The target was a reactive intermediate/imine deaminase from a Marinimicrobia bacterium, possibly one domain of the full protein.

Target sequence: MKIIKTKKSPKAIGTYSQGIAVEGCVFTSGQIGMDPDTGMLIQDNLKDEIGQIFINLENILIEGGSNLDSIIKLNIYMVDLGDFDILNSVMAELLNVENLPARSTVEVSRLPKDANIEIDAIGKIV

Starting nanobody, numbered sequentially along the chain: QVQLQESGGGLVQAGSSLRLACAATGSISSLYRVGWYRQAPGKQRGMVAIIFRDGDTQYADSVKGRFTISRDNAKNTVYLQMNSLKPEDTATYYCHALNLRPSSSSGPNFGYWGQGTQVTVSS

Structure prediction before any mutation:
């Protein structure tokens, strides 16, 4: 088991690791659209918020030996499922359509720092 | 908007070398990463090598020590040097670029795929 730490994603500020590598998989913590350099949540454009989430996810995945194309599971938490089409549009450009991951998407009352979307991922080590 | 064109594929004997090139029409220095992926018939497309904007690289275990990814920002080109080729390396090789900060100048897309180039390695 490997504890994953990278400066390319928001540092863990609580009782969690950014990610864990074990048994050929990388398990990420939930990521919101926080820029790790400024510490600011991206909230002025939903597509940019989702893009930052995937930057944060991939940096954790890469540190563990995975990448976006090797994701096998996504867990997605949204405060408004009305944003579903925007999320799907961004994901369709970022993910390999031939290797789409298993996915759960749910609506939640509230996310950390009042983010609109949070995502965690499981990636296969390559 | 970034467009990618692969070249350098072909039919070679096992043990040979090939150099693939991925030429971009936009600036590759602003992209988060550029990578080479391959897909053999009946198999999933898999990562071969990635080069990140900061110069870090990552390789699939199956090509480590034989393949080298490099970037020439002046030519807007990413290369894959493939040495000691094996029949198992036979695949269509694709270039993929990831732009996680779309803008009016880079366009709205987060990812761009090339059309692919065939590499066939005979025994």
């Amino acid at each position: 088991m490997k504890i994953i730490k990278t400066k390319k994603s928001p540092k863990a500020i609580g009782t969690y690791s950014q990610g864990i590598a074990v048994e050929g998989c990388v398990f990420t913590s939930g990521q919101i659209g926080m820029d790790p350099d400024t510490g600011m949540l991206i909230q002025d454009n939903l597509k940019d918020e989702i893009g930052q989430i995937f930057i944060n996810l991939e940096n954790i995945l890469i540190e563990g030996g995975s990448n976006l194309d090797s994701i096998i599971k996504l867990n997605i938490y949204m405060v408004d499922l009305g944003d579903f089409d925007i999320l799907n549009s961004v994901m369709a450009e970022l993910l390999n359509v031939e290797n789409l991951p298993a996915r759960s998407t749910v609506e939640v009352s509230r996310l950390p720092k009042d983010a609109n979307i949070e995502i965690d991922a499981i990636g296969k080590i390559v | 908007q970034v467009q990618l064109q692969e070249s350098g594929g072909g039919l070679v004997q096992a043990g040979s070398s090939l150099r693939l090139a991925c030429a971009a029409t936009g600036s590759i220095s602003s992209l988060y990463r550029v990578g080479w992926y391959r897909q053999a018939p009946g198999k999933q497309r898999g990562m071969v090598a990635i080069i990140f904007r900061d110069g870090d690289t990552q390789y699939a275990d199956s090509v480590k020590g034989r393949f080298t990814i490099s970037r020439d920002n002046a030519k807007n080109t990413v290369y894959l040097q493939m040495n000691s080729l094996k029949p198992e390396d036979t695949a269509t090789y694709y270039c993929h670029a990831l732009n996680l900060r779309p803008s009016s100048s880079s366009g709205p897309n987060f990812g761009y795929w090339g059309q692919g180039t065939q590499v066939t390695v005979s025994s």

The site lay across two target helices, spanning roughly Lys47 to Ile62 and Val90 to Leu94, and the loops around them. All structures and binding outcomes here came from a prediction model, and none was measured.

The first step was Arg33Glu, in the binder's CDR1, and the complex was predicted to be less stable with it. The edit reversed a charge, but neither the start nor the variant had a reliable placement on the target, so contacts could not explain the loss. Arg33 stayed.

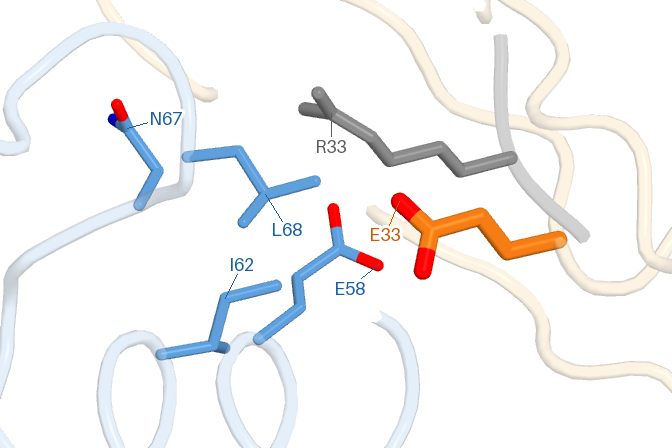
Arg33Glu near target Glu58, Ile62, Asn67 and Leu68, with the old side chain gray, the new one orange and target residues blue. Each close-up shows one of several predicted models, with close polar atoms joined by dashes; some don't hold up in repeat predictions, and the text doesn't count them.

Step 2, Asn109Pro + Phe110His in CDR3, won on predicted affinity against the starting design. Where the model had been unable to place the binder, Pro109 now rested on target Lys47 and Val90, and His110 lay against target Glu93 and hydrogen-bonded to it. Proline may have stiffened the loop while histidine supplied a partner for the acid, though their effects were not separated. Both were kept.

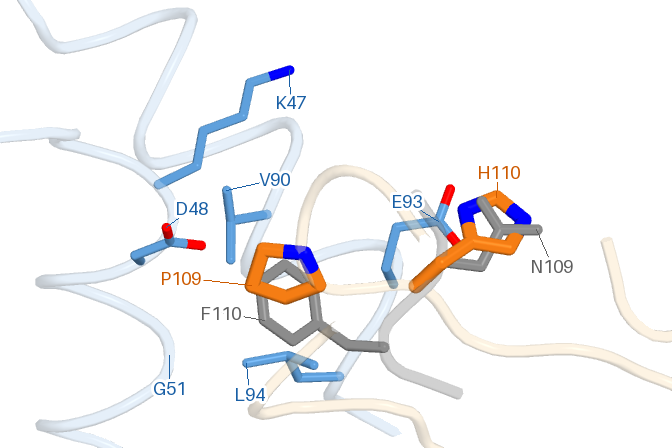
Asn109Pro + Phe110His with target Lys47, Val90, Glu93 and Leu94.

In step 3, Gly111Ala was expected to leave the binder holding the target more tightly. This CDR3 position made the same backbone hydrogen bond to target Glu93 before and after, so no new contact explained the gain. Alanine is less flexible than glycine and may have steadied that backbone. It was carried forward.

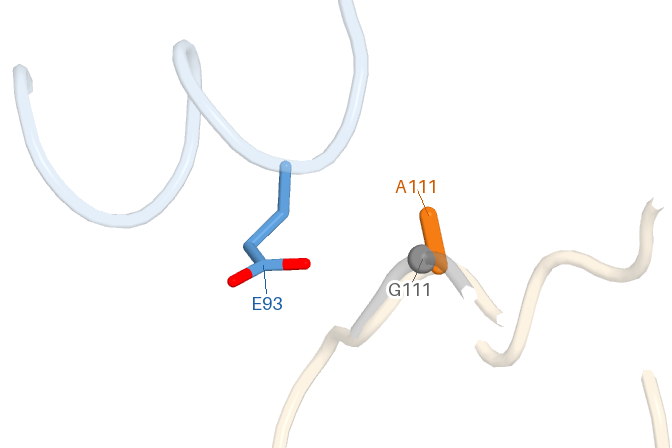
Gly111Ala beside target Glu93.

For step 4, Leu98Val + Pro102Ser + Pro108Gly in CDR3, the model expected binding to fall. Leu98 had packed against target Leu94, which the shorter valine only grazed. Pro102 had sat on target Asp48, whereas serine just brushed Asp35 and Gln52. Gly108 traded a faint contact with target Lys47 for a backbone hydrogen bond to Asp48.

Elsewhere, binder Gln58 gained target Asn67 and Pro109 gained Leu94, but His110 lost its hydrogen bond and binder Arg101 left Asp35 and Ile55. Smaller side chains and a looser loop plausibly cost more than they returned, and the edits were dropped.

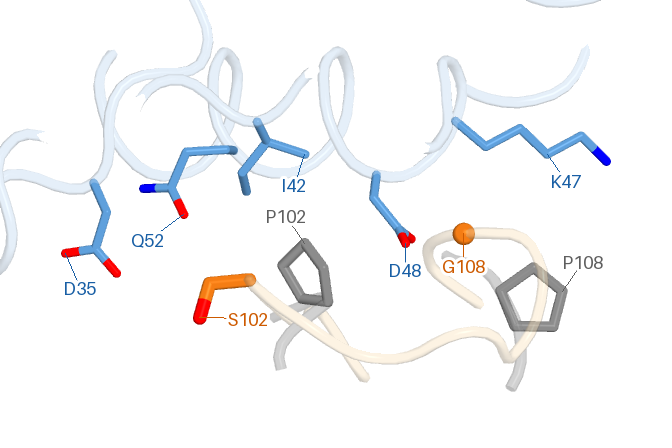
Pro102Ser + Pro108Gly with target Asp35, Lys47, Asp48 and Gln52.

With Ser103Arg in step 5, the modelled complex became more stable. This CDR3 serine had made no lasting contact. Arginine formed a salt bridge with target Asp44, and its backbone hydrogen-bonded to Asp48. Binder Pro102 also settled onto Gln52, although Arg101 gave up its Asp35 salt bridge and Ile55 packing. A long, positive side chain seemed to suit this acidic edge, and the variant became the best design so far.

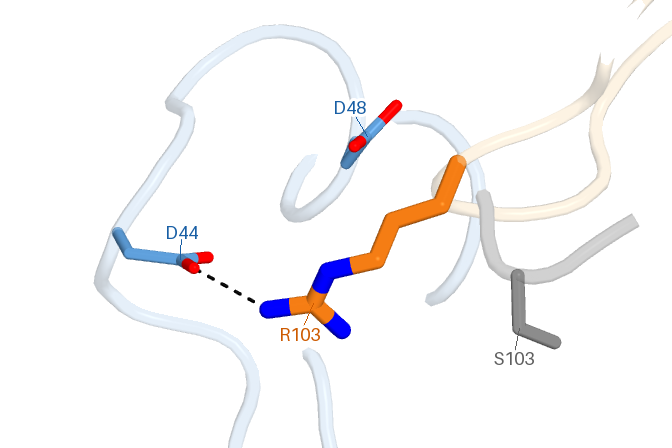
Ser103Arg with target Asp44 and Asp48.

Step 6, Leu98Phe + Pro102Tyr + His110Glu, lost heavily on predicted affinity against the best design so far. The old residues had contacted target Leu94, the Ile42, Asp48 and Gln52 patch, and Glu93, respectively, but the variant could not be placed with confidence. The larger rings may have crowded the interface, and Glu110 may have repelled Glu93. None was kept.

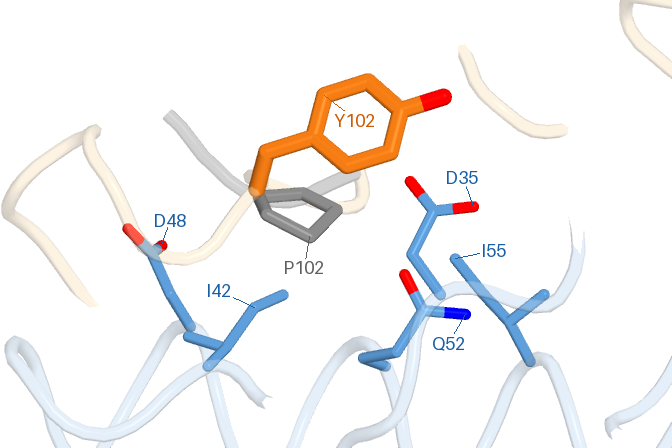
Pro102Tyr, laid onto the earlier design's pose, with target Ile42, Asp48, Gln52 and Ile55.

In step 7, Phe52Tyr in CDR2 left predicted binding about as tight as before. Both rings lay against target Glu58 and Ile62, and tyrosine added a hydrogen bond to Glu58. That bond may only have repaid the cost of taking the polar groups out of water. Phe52 was retained at this step.

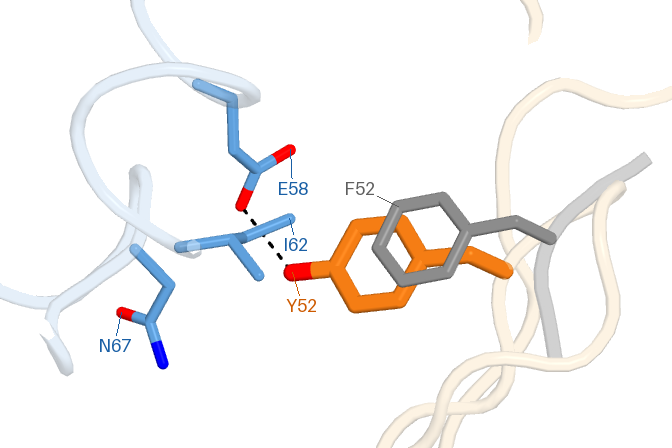
Phe52Tyr with target Glu58, Ile62 and Asn67.

For His110Lys in step 8, the model expected binding to fall sharply. Histidine had both packed on target Glu93 and hydrogen-bonded to it, while lysine hardly reached it despite the opposite charge. In this background, the flexible chain apparently could not replace the ring's contacts, and the edit was set aside.

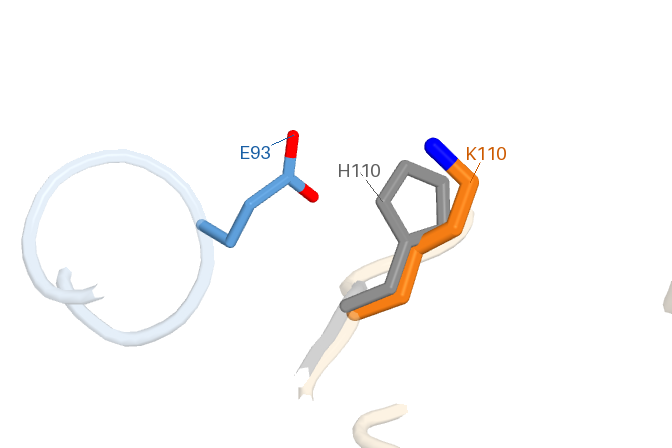
His110Lys beside target Glu93.

Step 9 introduced Leu98Asn + Pro102Tyr + His110Tyr, and the complex was predicted to be far less stable. The binder adopted a different pose. Position 98 left target Leu94 and only skimmed Glu58. Tyr102 moved from the Asp48 patch to Lys47, Gly51, Val90, Glu93 and Leu94, hydrogen-bonding to Glu93. Tyr110 left Glu93 for Ile55, Leu94 and a hydrogen bond to Glu58. These new contacts evidently did not make up for the old arrangement, and the variant was discarded.

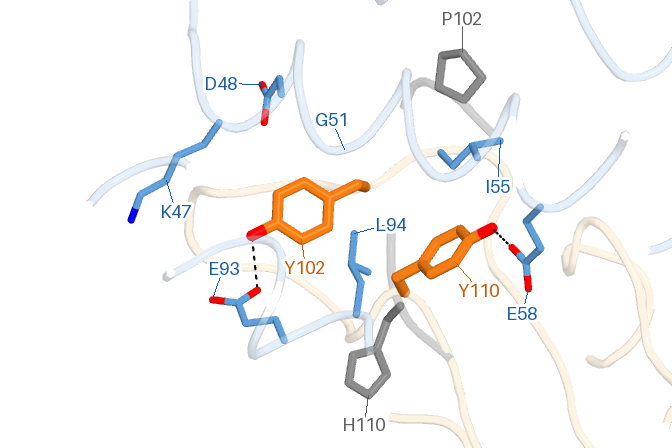
Pro102Tyr + His110Tyr, with the old binder laid onto the new pose, near target Lys47, Ile55, Glu58, Glu93 and Leu94.

Against the best design so far, Leu100Lys in step 10 lost by a wide margin on computed affinity. This CDR3 leucine had nestled among target Phe54, Ile55 and Leu94, and with lysine no dependable pose remained. Burying a charge in that hydrophobic patch was the likely penalty. Leu100 stayed.

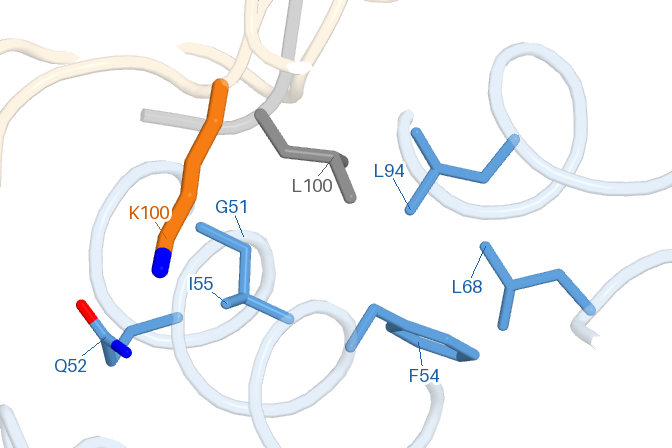
Leu100Lys, laid onto the earlier design's pose, with target Phe54, Ile55 and Leu94.

In step 11, Phe52Leu + Leu98Phe + Leu100Phe was expected to leave the binder holding much less tightly. The edits replaced the ring on target Glu58 and Ile62 and enlarged both leucines facing Leu94, and the placement became uncertain. All three residues remained hydrophobic, which suggested that shape mattered too, though no single edit could be blamed. They were rejected.

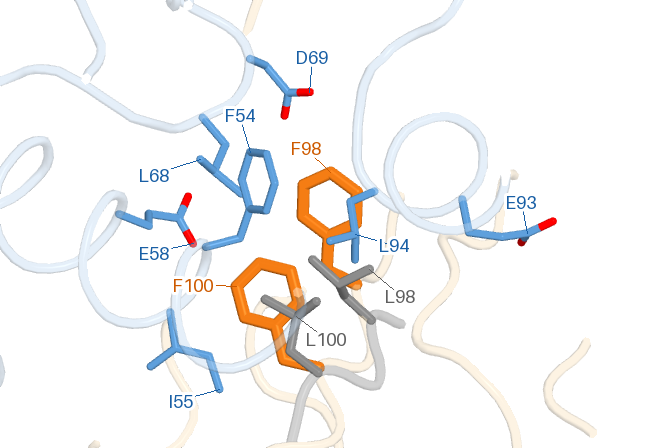
Leu98Phe + Leu100Phe with target Phe54, Ile55, Glu93 and Leu94.

For step 12, Pro108Val, predicted binding fell steeply. Valine lay on target Lys47 just as proline had, but other contacts shifted. Binder Leu98 lost Leu94, Leu100 lost Phe54 and Pro102 lost Ile42, while Arg101 gained Gln52 and Ile55. Proline had probably been shaping CDR3 so that distant side chains could seat properly, and it was retained.

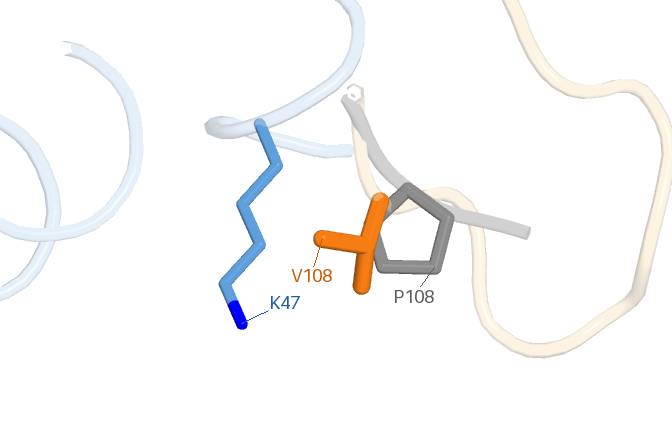
Pro108Val beside target Lys47.

With Tyr32Glu + Leu98Phe + Ala111Pro in step 13, the modelled complex was much less stable. Tyr32 in CDR1 had covered target Ile55 and Glu58 and hydrogen-bonded to the latter, Leu98 had met Leu94, and the Ala111 backbone had bonded to Glu93. The variant had no trustworthy pose. Glutamate may have repelled Glu58, phenylalanine may have been too bulky, and proline has no backbone NH to donate. All were dropped.

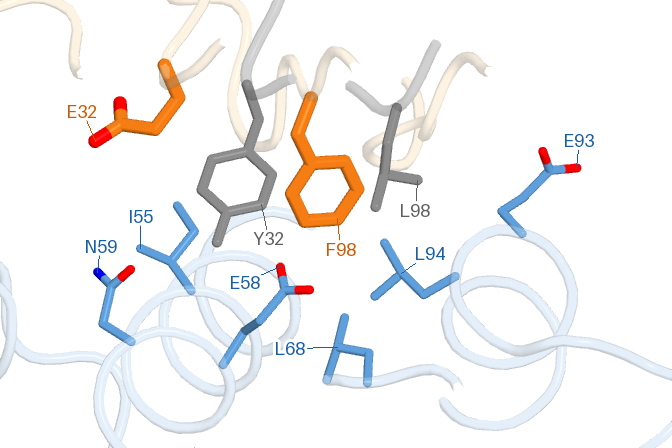
Tyr32Glu + Leu98Phe with target Ile55, Glu58 and Leu94.

Step 14, Leu98Tyr + Leu100Val + Pro108Ile, fell far behind the best design so far on predicted affinity. The leucines had covered the target's hydrophobic patch around Leu94 and the proline had met Lys47, but the model could not settle on a placement for the variant. Resizing both leucines while freeing the backbone plausibly spoiled the fit, and nothing was carried forward.

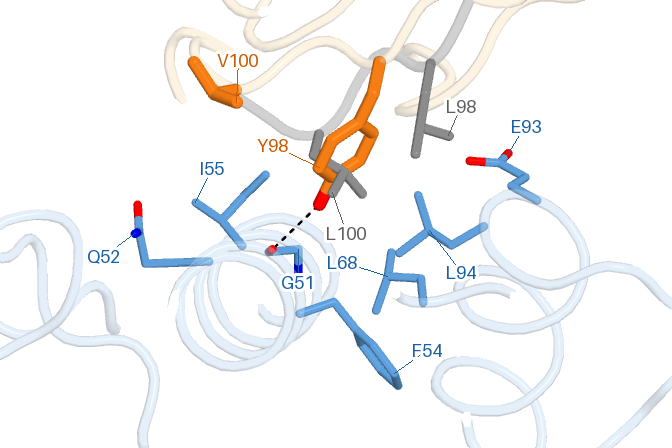
Leu98Tyr + Leu100Val with target Phe54, Ile55 and Leu94.

In step 15, Phe52Tyr + Asp56Arg + His110Lys was expected to leave the binder holding more tightly. Tyr52 again added a hydrogen bond to target Glu58. In CDR2, Asp56 had formed a salt bridge with target Lys8. Arginine brought a like charge close to that lysine, yet packed against it and Ile62 and hydrogen-bonded to Asn59. Lys110 again had little contact with Glu93, and binder Leu100 lost Phe54.

Since Phe52Tyr alone had tied and His110Lys alone had lost heavily, Asp56Arg was a plausible source of the gain. It was never tried alone, however, and the edits may have depended on one another. All three were kept.

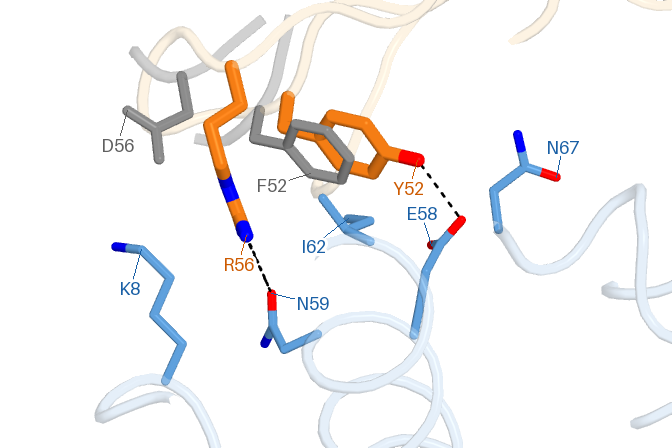
Phe52Tyr + Asp56Arg with target Lys8, Glu58, Asn59 and Ile62.

That variant was the best overall, with a confidently modelled interface and far better predicted binding than the start. Its net edits were Phe52Tyr + Asp56Arg + Ser103Arg + Asn109Pro + Phe110Lys + Gly111Ala.

Final sequence: QVQLQESGGGLVQAGSSLRLACAATGSISSLYRVGWYRQAPGKQRGMVAIIYRDGRTQYADSVKGRFTISRDNAKNTVYLQMNSLKPEDTATYYCHALNLRPRSSSGPPKAYWGQGTQVTVSS

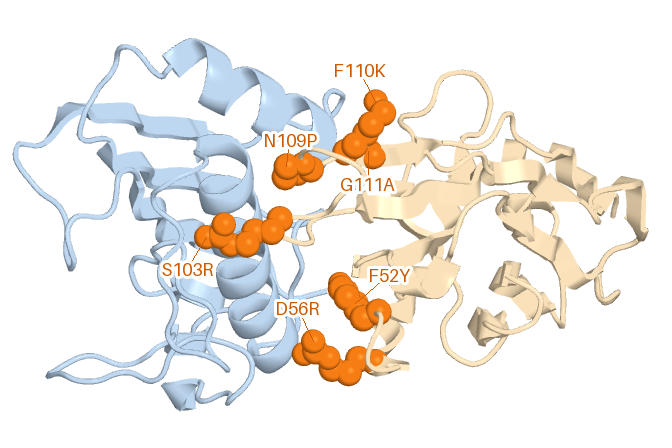
The final complex, with the target pale blue, the binder pale orange and side chains that differ from the start as orange spheres.

The predictions favored binder leucines at 98 and 100 against target Ile55 and Leu94, held in a proline-shaped CDR3. Pro102 covered Ile42, Asp48, Gln52 and Ile55, Pro108 and Pro109 met Lys47, and Ala111 offered its backbone to Glu93. Around this core, they favored positive or hydrogen-bonding partners for the target's acids: Arg103 for Asp44, Tyr32 and Tyr52 for Glu58, framework Tyr37 for Asp69, and Arg33 for both Glu58 and Asp69, which may explain the loss with Arg33Glu. Near target Lys8, binder Asp54 supplied a salt bridge while Arg56 reached Asn59 and Ile62.

The predictions disfavored a charge at 100, replacing Pro108, and combinations that resized the leucines, replaced Pro102 or put glutamate opposite a target acid. At 110, histidine was favored over lysine when compared directly, and lysine was tolerated only alongside the CDR2 edits.